Client: What are we starting from?

Consultant: A nanobody against a DCC1-like thiol-disulfide oxidoreductase family protein from Gammaproteobacteria.

Target: MTQQNNQTKVFFDGRCYICATEIAKLKERSTDLRFINIHAFKHLPKPKEVLLKQLYVQLPNNRWLLGLDANIYMWRNCGKIMLADFFSLPIIYPIAKKVYAWWANRRFNKLYQKLH

Starting binder: QVQLVESGGGLVQAGDSLRLSCAASGRTSLVYRMGWFRQAPGKERERVASILLNPGLEDYADSVKGRFTISRDNAKRTLYLQMNTLKPEDTAVYYCAARAFGGKLYWGQGTQVTVSS

Here is the predicted structure of the unmutated complex.
Amino acid sequence: MTQQNNQTKVFFDGRCYICATEIAKLKERSTDLRFINIHAFKHLPKPKEVLLKQLYVQLPNNRWLLGLDANIYMWRNCGKIMLADFFSLPIIYPIAKKVYAWWANRRFNKLYQKLH
Amino acid sequence: QVQLVESGGGLVQAGDSLRLSCAASGRTSLVYRMGWFRQAPGKERERVASILLNPGLEDYADSVKGRFTISRDNAKRTLYLQMNTLKPEDTAVYYCAARAFGGKLYWGQGTQVTVSS
């Protein structure tokens, strides 16, 4: 068996319909990524609330990507090369980062409003 | 309409370090990936390292992992390749490449790296 610590991990929100649906499609295209449902995993490397706010990818050696950066990595590693390349363009990338951050914040508030 | 100019090549001894630079000019707004390739005499050109410029994701050939580091200056349109622990088998002409959206691939003229024993 391949050691789990050397594999890139994608932390996703299993309660988010859009997030879970996208991840289910992408799982079929990758053998190099381990997809972790934040709600089903007991030993999270970051606080659950932090991981739920946006997409997080943990690279080997504990490097982290978040938000659009995590999505670009995930798309590239799941065969969605043209999508990843488009969002990497100098003109598109900064705009898309802001739009993703706005969307992720709205999504988090909608799903987890008044968590306490 | 992207021009790439490599520099930093030369003759060094095995175990030495060398840093290659690639200055990019022209219409770089559509460039999303850059990289280094090399070609030894009588061999096919091979990928050495590449970087997806945003968000800055690197990929390396197995033969150079742990020894070479690709990087980019955020303020400059310059790509770097730091080559450490050089071996005679690293001797080649090194080419900078840039890929633009729409599939166009641009090449520099190359810089010679020679590693002697």
């Amino acid at each position: 068996m391949t050691q789990q610590n050397n594999q890139t991990k994608v932390f996703f929100d299993g309660r988010c319909y859009i997030c879970a649906t996208e991840i289910a499609k992408l799982k079929e295209r990758s053998t190099d990524l381990r997809f972790i449902n934040i709600h089903a995993f007991k030993h999270l490397p970051k606080p659950k609330e932090v991981l739920l706010k946006q997409l997080y990818v943990q690279l080997p050696n504990n490097r982290w990507l978040l938000g659009l950066d995590a999505n670009i990595y995930m798309w590239r590693n799941c065969g969605k090369i043209m999508l990843a390349d488009f969002f990497s363009l100098p003109i598109i990338y900064p705009i898309a980062k802001k739009v993703y951050a706005w969307w992720a914040n709205r999504r988090f508030n909608k799903l987890y409003q008044k968590l306490h | 309409q992207v021009q790439l100019v490599e520099s930093g090549g030369g003759l060094v001894q095995a175990g030495d370090s060398l840093r290659l630079s690639c200055a990019a000019s022209g219409r770089t707004s559509l460039v999303y990936r850059m990289g280094w390739f090399r070609q030894a005499p009588g061999k096919e050109r091979e990928r050495v390292a590449s970087i997806l410029l945003n968000p800055g994701l690197e990929d390396y050939a197995d033969s150079v992992k742990g020894r070479f580091t690709i990087s980019r200056d955020n303020a400059k349109r310059t790509l770097y390749l730091q080559m450490n622990t050089l071996k005679p088998e690293d001797t080649a002409v090194y080419y900078c490449a840039a890929r633009a959206f729409g599939g166009k691939l641009y090449w520099g003229q190359g810089t010679q790296v020679t590693v002697s024993s």

Numbering runs sequentially along each chain, without an antibody scheme. All structures and outcomes here are computed, so real binding may differ.

Client: How does the binder sit?

Consultant: It meets a largely helical surface. In CDR2, N54 hydrogen-bonds with target S88, P55 rests against target D69, I72 and Y93, and E58 forms a salt bridge with target R63. Binder L52 touches target R76 and S88, while binder L57 lies against target L65 and Y73. In CDR1, Y32 hydrogen-bonds to target D85, and R33 sits near the like-charged target R76. CDR3 places F101 against target F86 and L89.

Client: Relative to the starting design, is S29→Q + R33→E + P55→T + F101→Y a tighter or a looser binder?

Consultant: Far looser, by prediction, with no reliable pose. Glutamate might seem a good partner for target R76, but the design also makes binder positions 55 and 101 more polar where they meet greasy surface. No single mutation can be blamed.

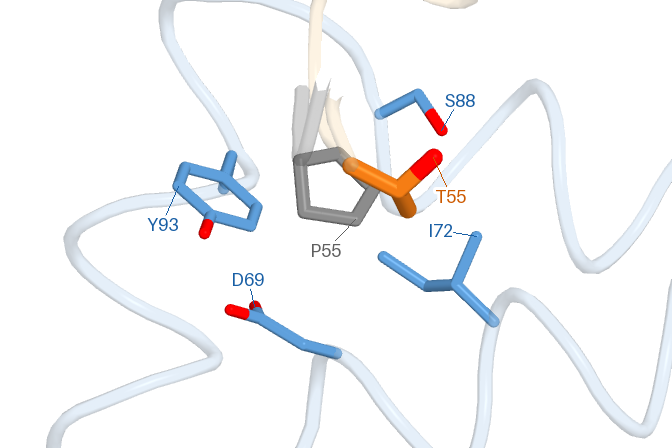
P55→T overlaid on the parent pose near target D69, I72 and Y93, with the old side chain gray, the new one orange and target residues blue. Only one of the repeated predictions is pictured each time, with dashes for its possible hydrogen bonds; the text counts only contacts that most of the models share.

Client: Say we engineer Y32→V into the binder. Gain, loss, or no real change?

Consultant: A predicted gain, and this becomes the parent sequence. Valine gives up the hydrogen bond to target D85 but still touches D85, S88 and L89. Binder F101 now also reaches target M82 and D85, although binder E58 loses its salt bridge. The smaller side chain may let the neighboring loop settle closer.

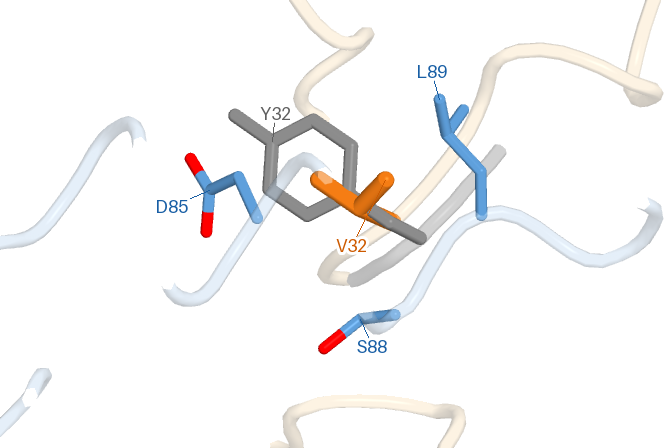
Y32→V beside target D85, S88 and L89.

Client: Is binding gained or reduced with S50→V + L52→S + P55→K + L57→V?

Consultant: Greatly reduced in the prediction, which finds no dependable placement. Both binder leucines shrink, and a long, charged lysine replaces the proline against target I72 and Y93. Together, these probably spoil the nonpolar fit of CDR2.

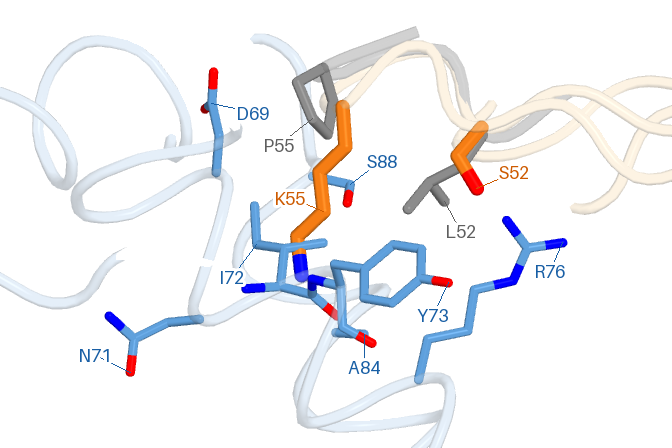
P55→K and L52→S overlaid on the parent pose near target D69, I72, R76 and S88.

Client: Is S29→W + V32→N + S50→E + N54→F tighter or looser than the parent sequence?

Consultant: Predicted to be much looser, and its position is uncertain. Phenylalanine cannot supply the side-chain hydrogen bond that binder N54 makes to target S88, and position 32 turns polar beside target L89. Either could matter.

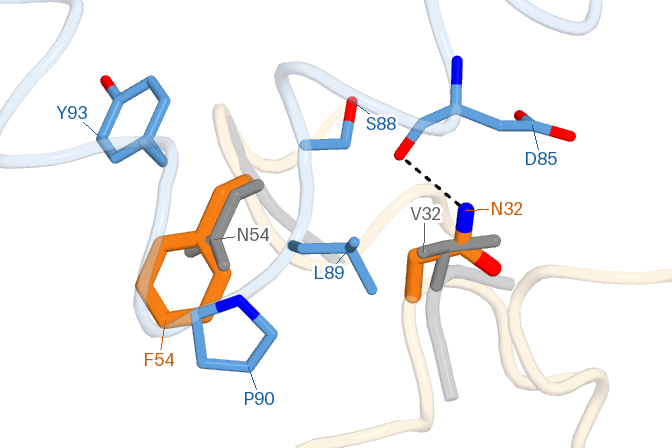
N54→F and V32→N near target D85, S88, L89 and Y93.

Client: Say we introduce K104→I. Gain, loss, or no real change?

Consultant: A large predicted loss, with no trustworthy pose. Binder K104, in CDR3, has no steady contact with the target, so the contacts do not explain this.

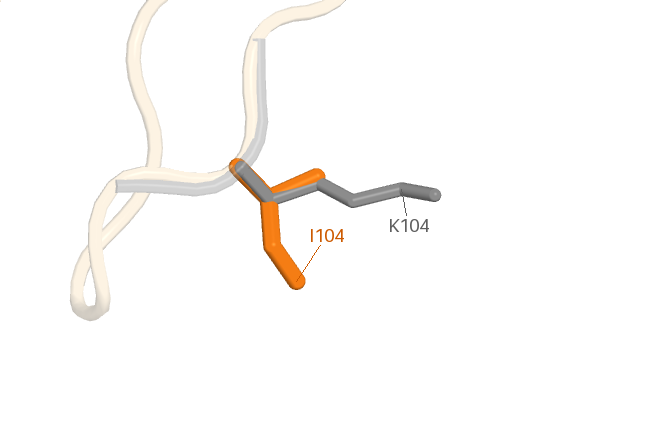
K104→I overlaid on the parent pose, with no target residue close enough to draw.

Client: Is binding gained or reduced with N54→Q?

Consultant: Predicted binding is sharply reduced. Glutamine keeps the binder's backbone hydrogen bond to target S88 but loses the bond to that serine's own backbone. Binder L52 and P55 slip off target S88 and Y93, respectively. Binder R99 gains a salt bridge to target D85 while approaching the like-charged R76. The extra methylene probably puts the amide out of register.

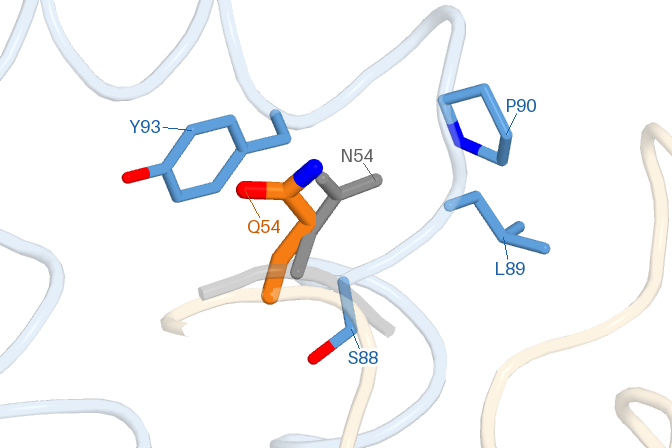
N54→Q beside target S88, P90 and Y93.

Client: Does S29→W + P55→F + L57→M + F101→V make a tighter or a looser binder?

Consultant: A far looser one is predicted, without a settled pose. The replacements are all hydrophobic, but their shapes differ: binder position 55 grows against target I72, while position 101 loses the ring that spans target M82, F86 and L89.

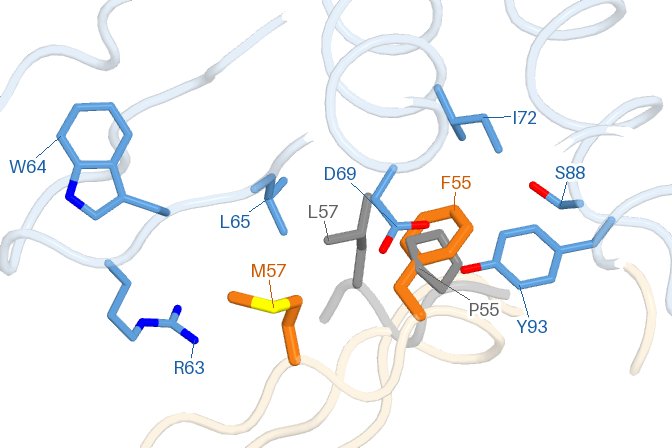
P55→F and L57→M near target L65, D69, I72 and Y93.

Client: Say we make only L57→M. Gain, loss, or no real change?

Consultant: A heavy predicted loss, and the binder cannot be placed with confidence. Its branched leucine lies against target L65 and Y73. Methionine is similarly greasy but unbranched and more flexible, so shape seems to matter here.

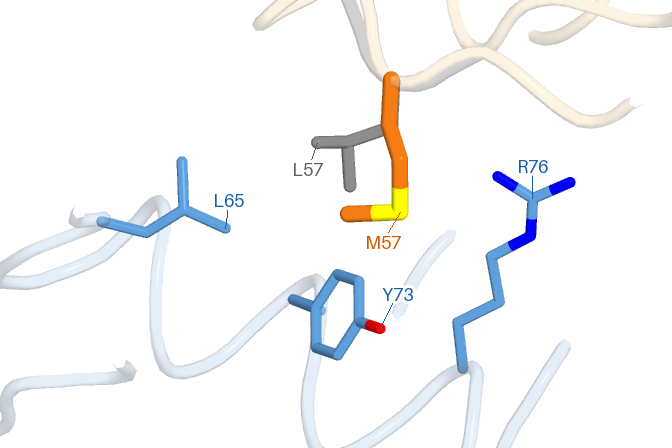
L57→M overlaid on the parent pose near target L65, Y73 and R76.

Client: Is binding gained or reduced with L30→V + R33→K + P55→I + G102→R?

Consultant: Greatly reduced, as modelled, with no clear docking position. In this parent, binder R33 can form a salt bridge with target D85, which lysine may not reproduce. The design also replaces the proline and puts a bulky charge near target M82, so the cause is unresolved.

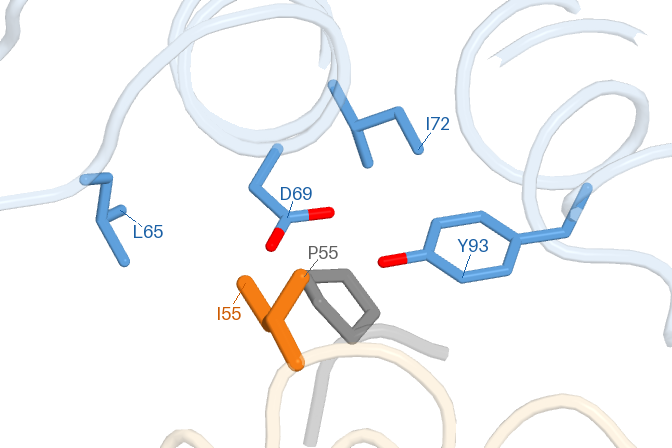
P55→I near target L65, D69, I72 and Y93.

Client: Is P55→Y alone tighter or looser than the parent sequence?

Consultant: Much looser in the prediction, and no pose is convincing. The binder's proline fits against target D69, I72 and Y93 while restraining the CDR2 backbone. Tyrosine probably crowds that spot and frees the loop.

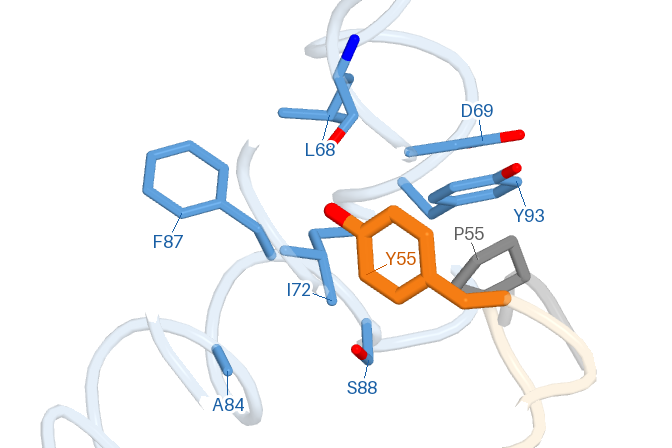
P55→Y overlaid on the parent pose near target D69, I72, S88 and Y93.

Client: Say we build S29→F + S50→Y + N54→T + F101→V. Gain, loss, or no real change?

Consultant: A large loss is predicted, with the pose left in doubt. Threonine can hydrogen-bond, but may not reach the backbone of target S88 as asparagine does. Valine also offers target F86 less surface than phenylalanine. These effects cannot be separated.

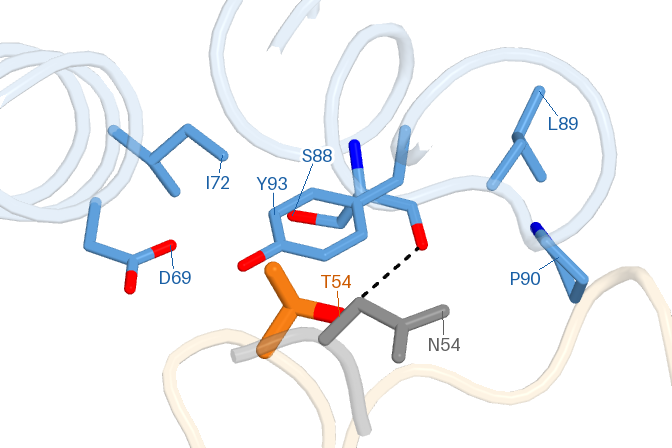
N54→T near target S88, P90 and Y93.

Client: Is binding gained or reduced with L52→H?

Consultant: Strongly reduced, by prediction, and no reliable complex emerges. Binder L52 rests against target S88. A flat, polar ring may fit that space less well than a branched aliphatic side chain.

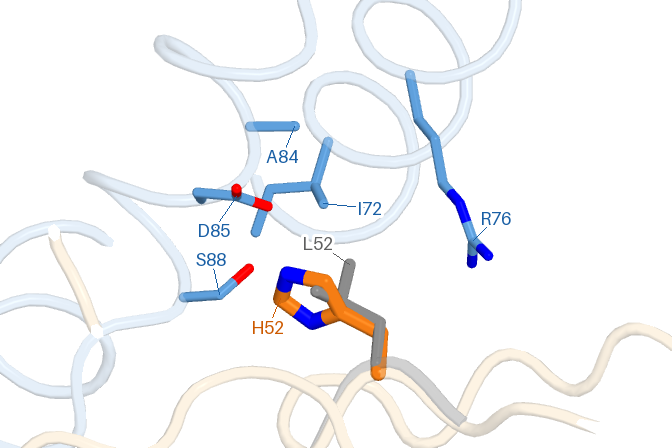
L52→H overlaid on the parent pose near target R76, D85 and S88.

Client: Is G56→T a tighter or a looser binder?

Consultant: Predicted tighter, so it joins Y32→V in the parent sequence. The glycine has no steady contact, whereas T56 makes a backbone hydrogen bond with target R63, and binder E58 regains its salt bridge to that arginine. Threonine may steady the loop in a shape that suits R63. The gain comes despite binder V32, L52 and P55 losing touch with target L89, S88 and Y93, respectively.

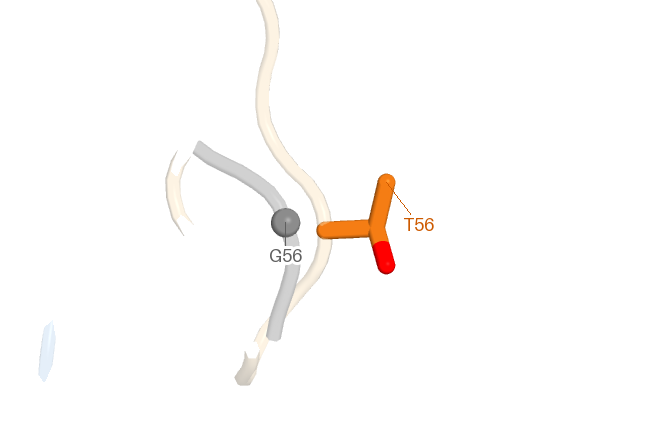
G56→T, with no target residue close enough to draw.

Client: Say we add L30→Y + R33→P + L57→W + F101→L. Gain, loss, or no real change?

Consultant: A large predicted loss. Binder L101 keeps target D85 and F86 but loses M82 and L89, and binder W57 touches target L59 instead of Y73. Proline removes one positive charge near target R76, but binder R99 moves near it instead. Poorer hydrophobic coverage is a plausible cause.

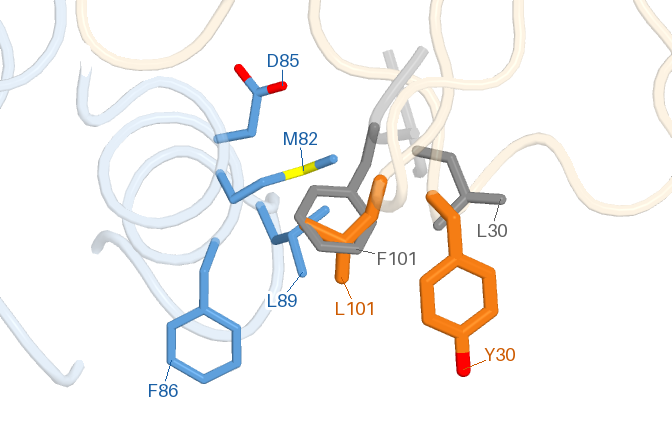
F101→L and L30→Y near target M82, D85, F86 and L89.

Client: Is binding gained or reduced with L52→P?

Consultant: Reduced in the prediction. In this parent, the binder's leucine leans on target R76, which proline only grazes. Binder L57 picks up target L59 and R63, apparently without making up the difference. Proline may also strain the start of CDR2.

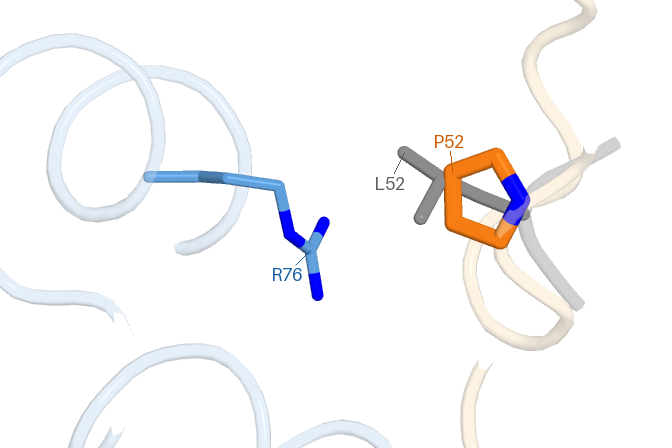
L52→P beside target R76.

Client: Is V32→R + R33→W + N54→W + P55→K tighter or looser than the parent sequence?

Consultant: Far looser, as computed, with no credible pose. Arginine could in principle pair with target D85, but large side chains replace the binder's compact V32, N54 and P55 all at once. Crowding and lost hydrogen bonding to target S88 are both plausible.

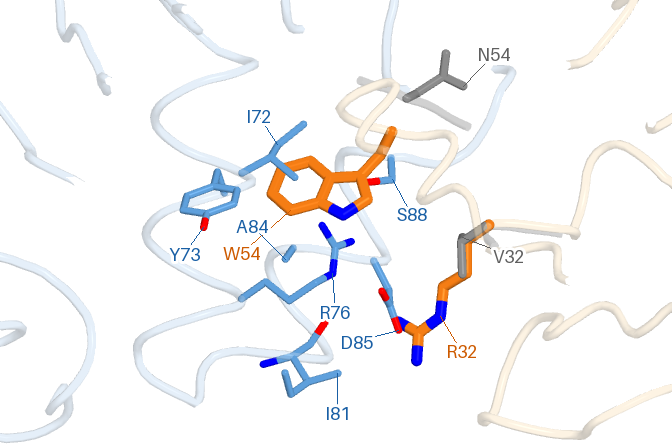
N54→W and V32→R overlaid on the parent pose near target I72, R76, D85 and S88.

Client: Say we engineer R33→Y + L52→M + N54→D + E58→L. Gain, loss, or no real change?

Consultant: A major predicted loss, and the placement is unreliable. Aspartate matches asparagine's size but cannot donate a side-chain hydrogen bond to the backbone of target S88. Leucine at 58 cannot form the salt bridge with target R63. Neither change is isolated here.

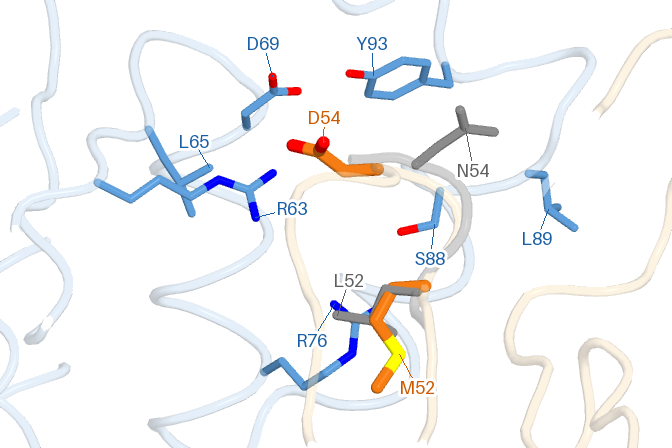
N54→D and L52→M overlaid on the parent pose near target R63, R76, S88 and Y93.

Client: Is binding gained or reduced with L30→H + R33→T + P55→V + G102→L?

Consultant: Predicted binding is greatly reduced. Binder V55 still touches target D69 and I72, and binder L102 gains contact with target M82. Yet the unmutated binder N54 loses its backbone hydrogen bond and close fit to target S88. Proline may help position its neighbor, though the other mutations could contribute.

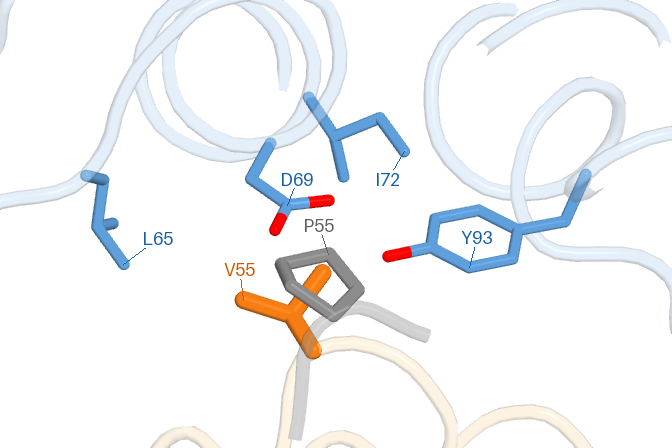
P55→V near target L65, D69, I72 and Y93.

Client: Is S29→F + R99→L + G103→S + K104→I a tighter or a looser binder?

Consultant: Predicted tighter, and all four are carried forward. Binder F29 only brushes target L89 and P90, as the serine does, and the other three make no steady contact. Elsewhere, binder F101 gains a backbone hydrogen bond with target D85, binder V32 recovers target L89, and binder L52 leaves target R76. CDR3 may be settling differently, but no one mutation earns the credit. K104→I alone is strongly disfavored in an earlier parent, so context evidently matters.

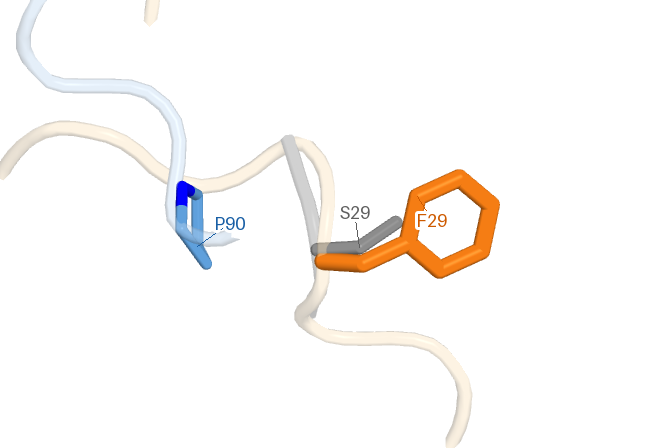
S29→F beside target P90.

Client: Which design is best overall?

Consultant: That one, combining S29→F + Y32→V + G56→T + R99→L + G103→S + K104→I. It is predicted to bind far better than the starting design, with a confidently modelled interface.

Final binder: QVQLVESGGGLVQAGDSLRLSCAASGRTFLVVRMGWFRQAPGKERERVASILLNPTLEDYADSVKGRFTISRDNAKRTLYLQMNTLKPEDTAVYYCAALAFGSILYWGQGTQVTVSS

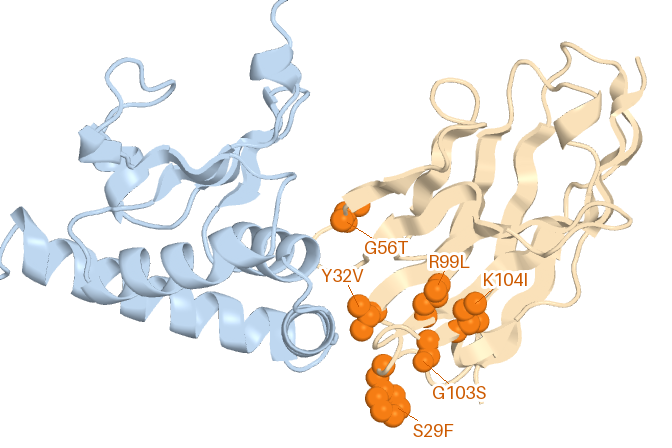
The whole final complex, with the target pale blue, the binder pale orange and side chains that differ from the start as orange spheres.

Client: So what does this target want from a binder?

Consultant: The predictions favor a precisely shaped CDR2. That means asparagine's short amide at 54 for target S88, compact proline at 55 against target D69 and I72, and branched leucine at 57 against target L65 and Y73. Threonine at 56 and glutamate at 58 engage target R63.

They also favor valine over tyrosine at binder position 32, beside target D85 and L89. Phenylalanine at 101 covers target M82, D85, F86 and L89, although its replacements appear only in combinations. Binder R33 remains near target R76, and no design that replaces it is predicted to improve.

The predictions argue against lengthening the side chain at binder position 54, putting a bulky ring at 55, using methionine at 57, or exchanging leucine 52 for histidine or proline. They favor keeping that CDR2 core intact and adjusting the residues around it.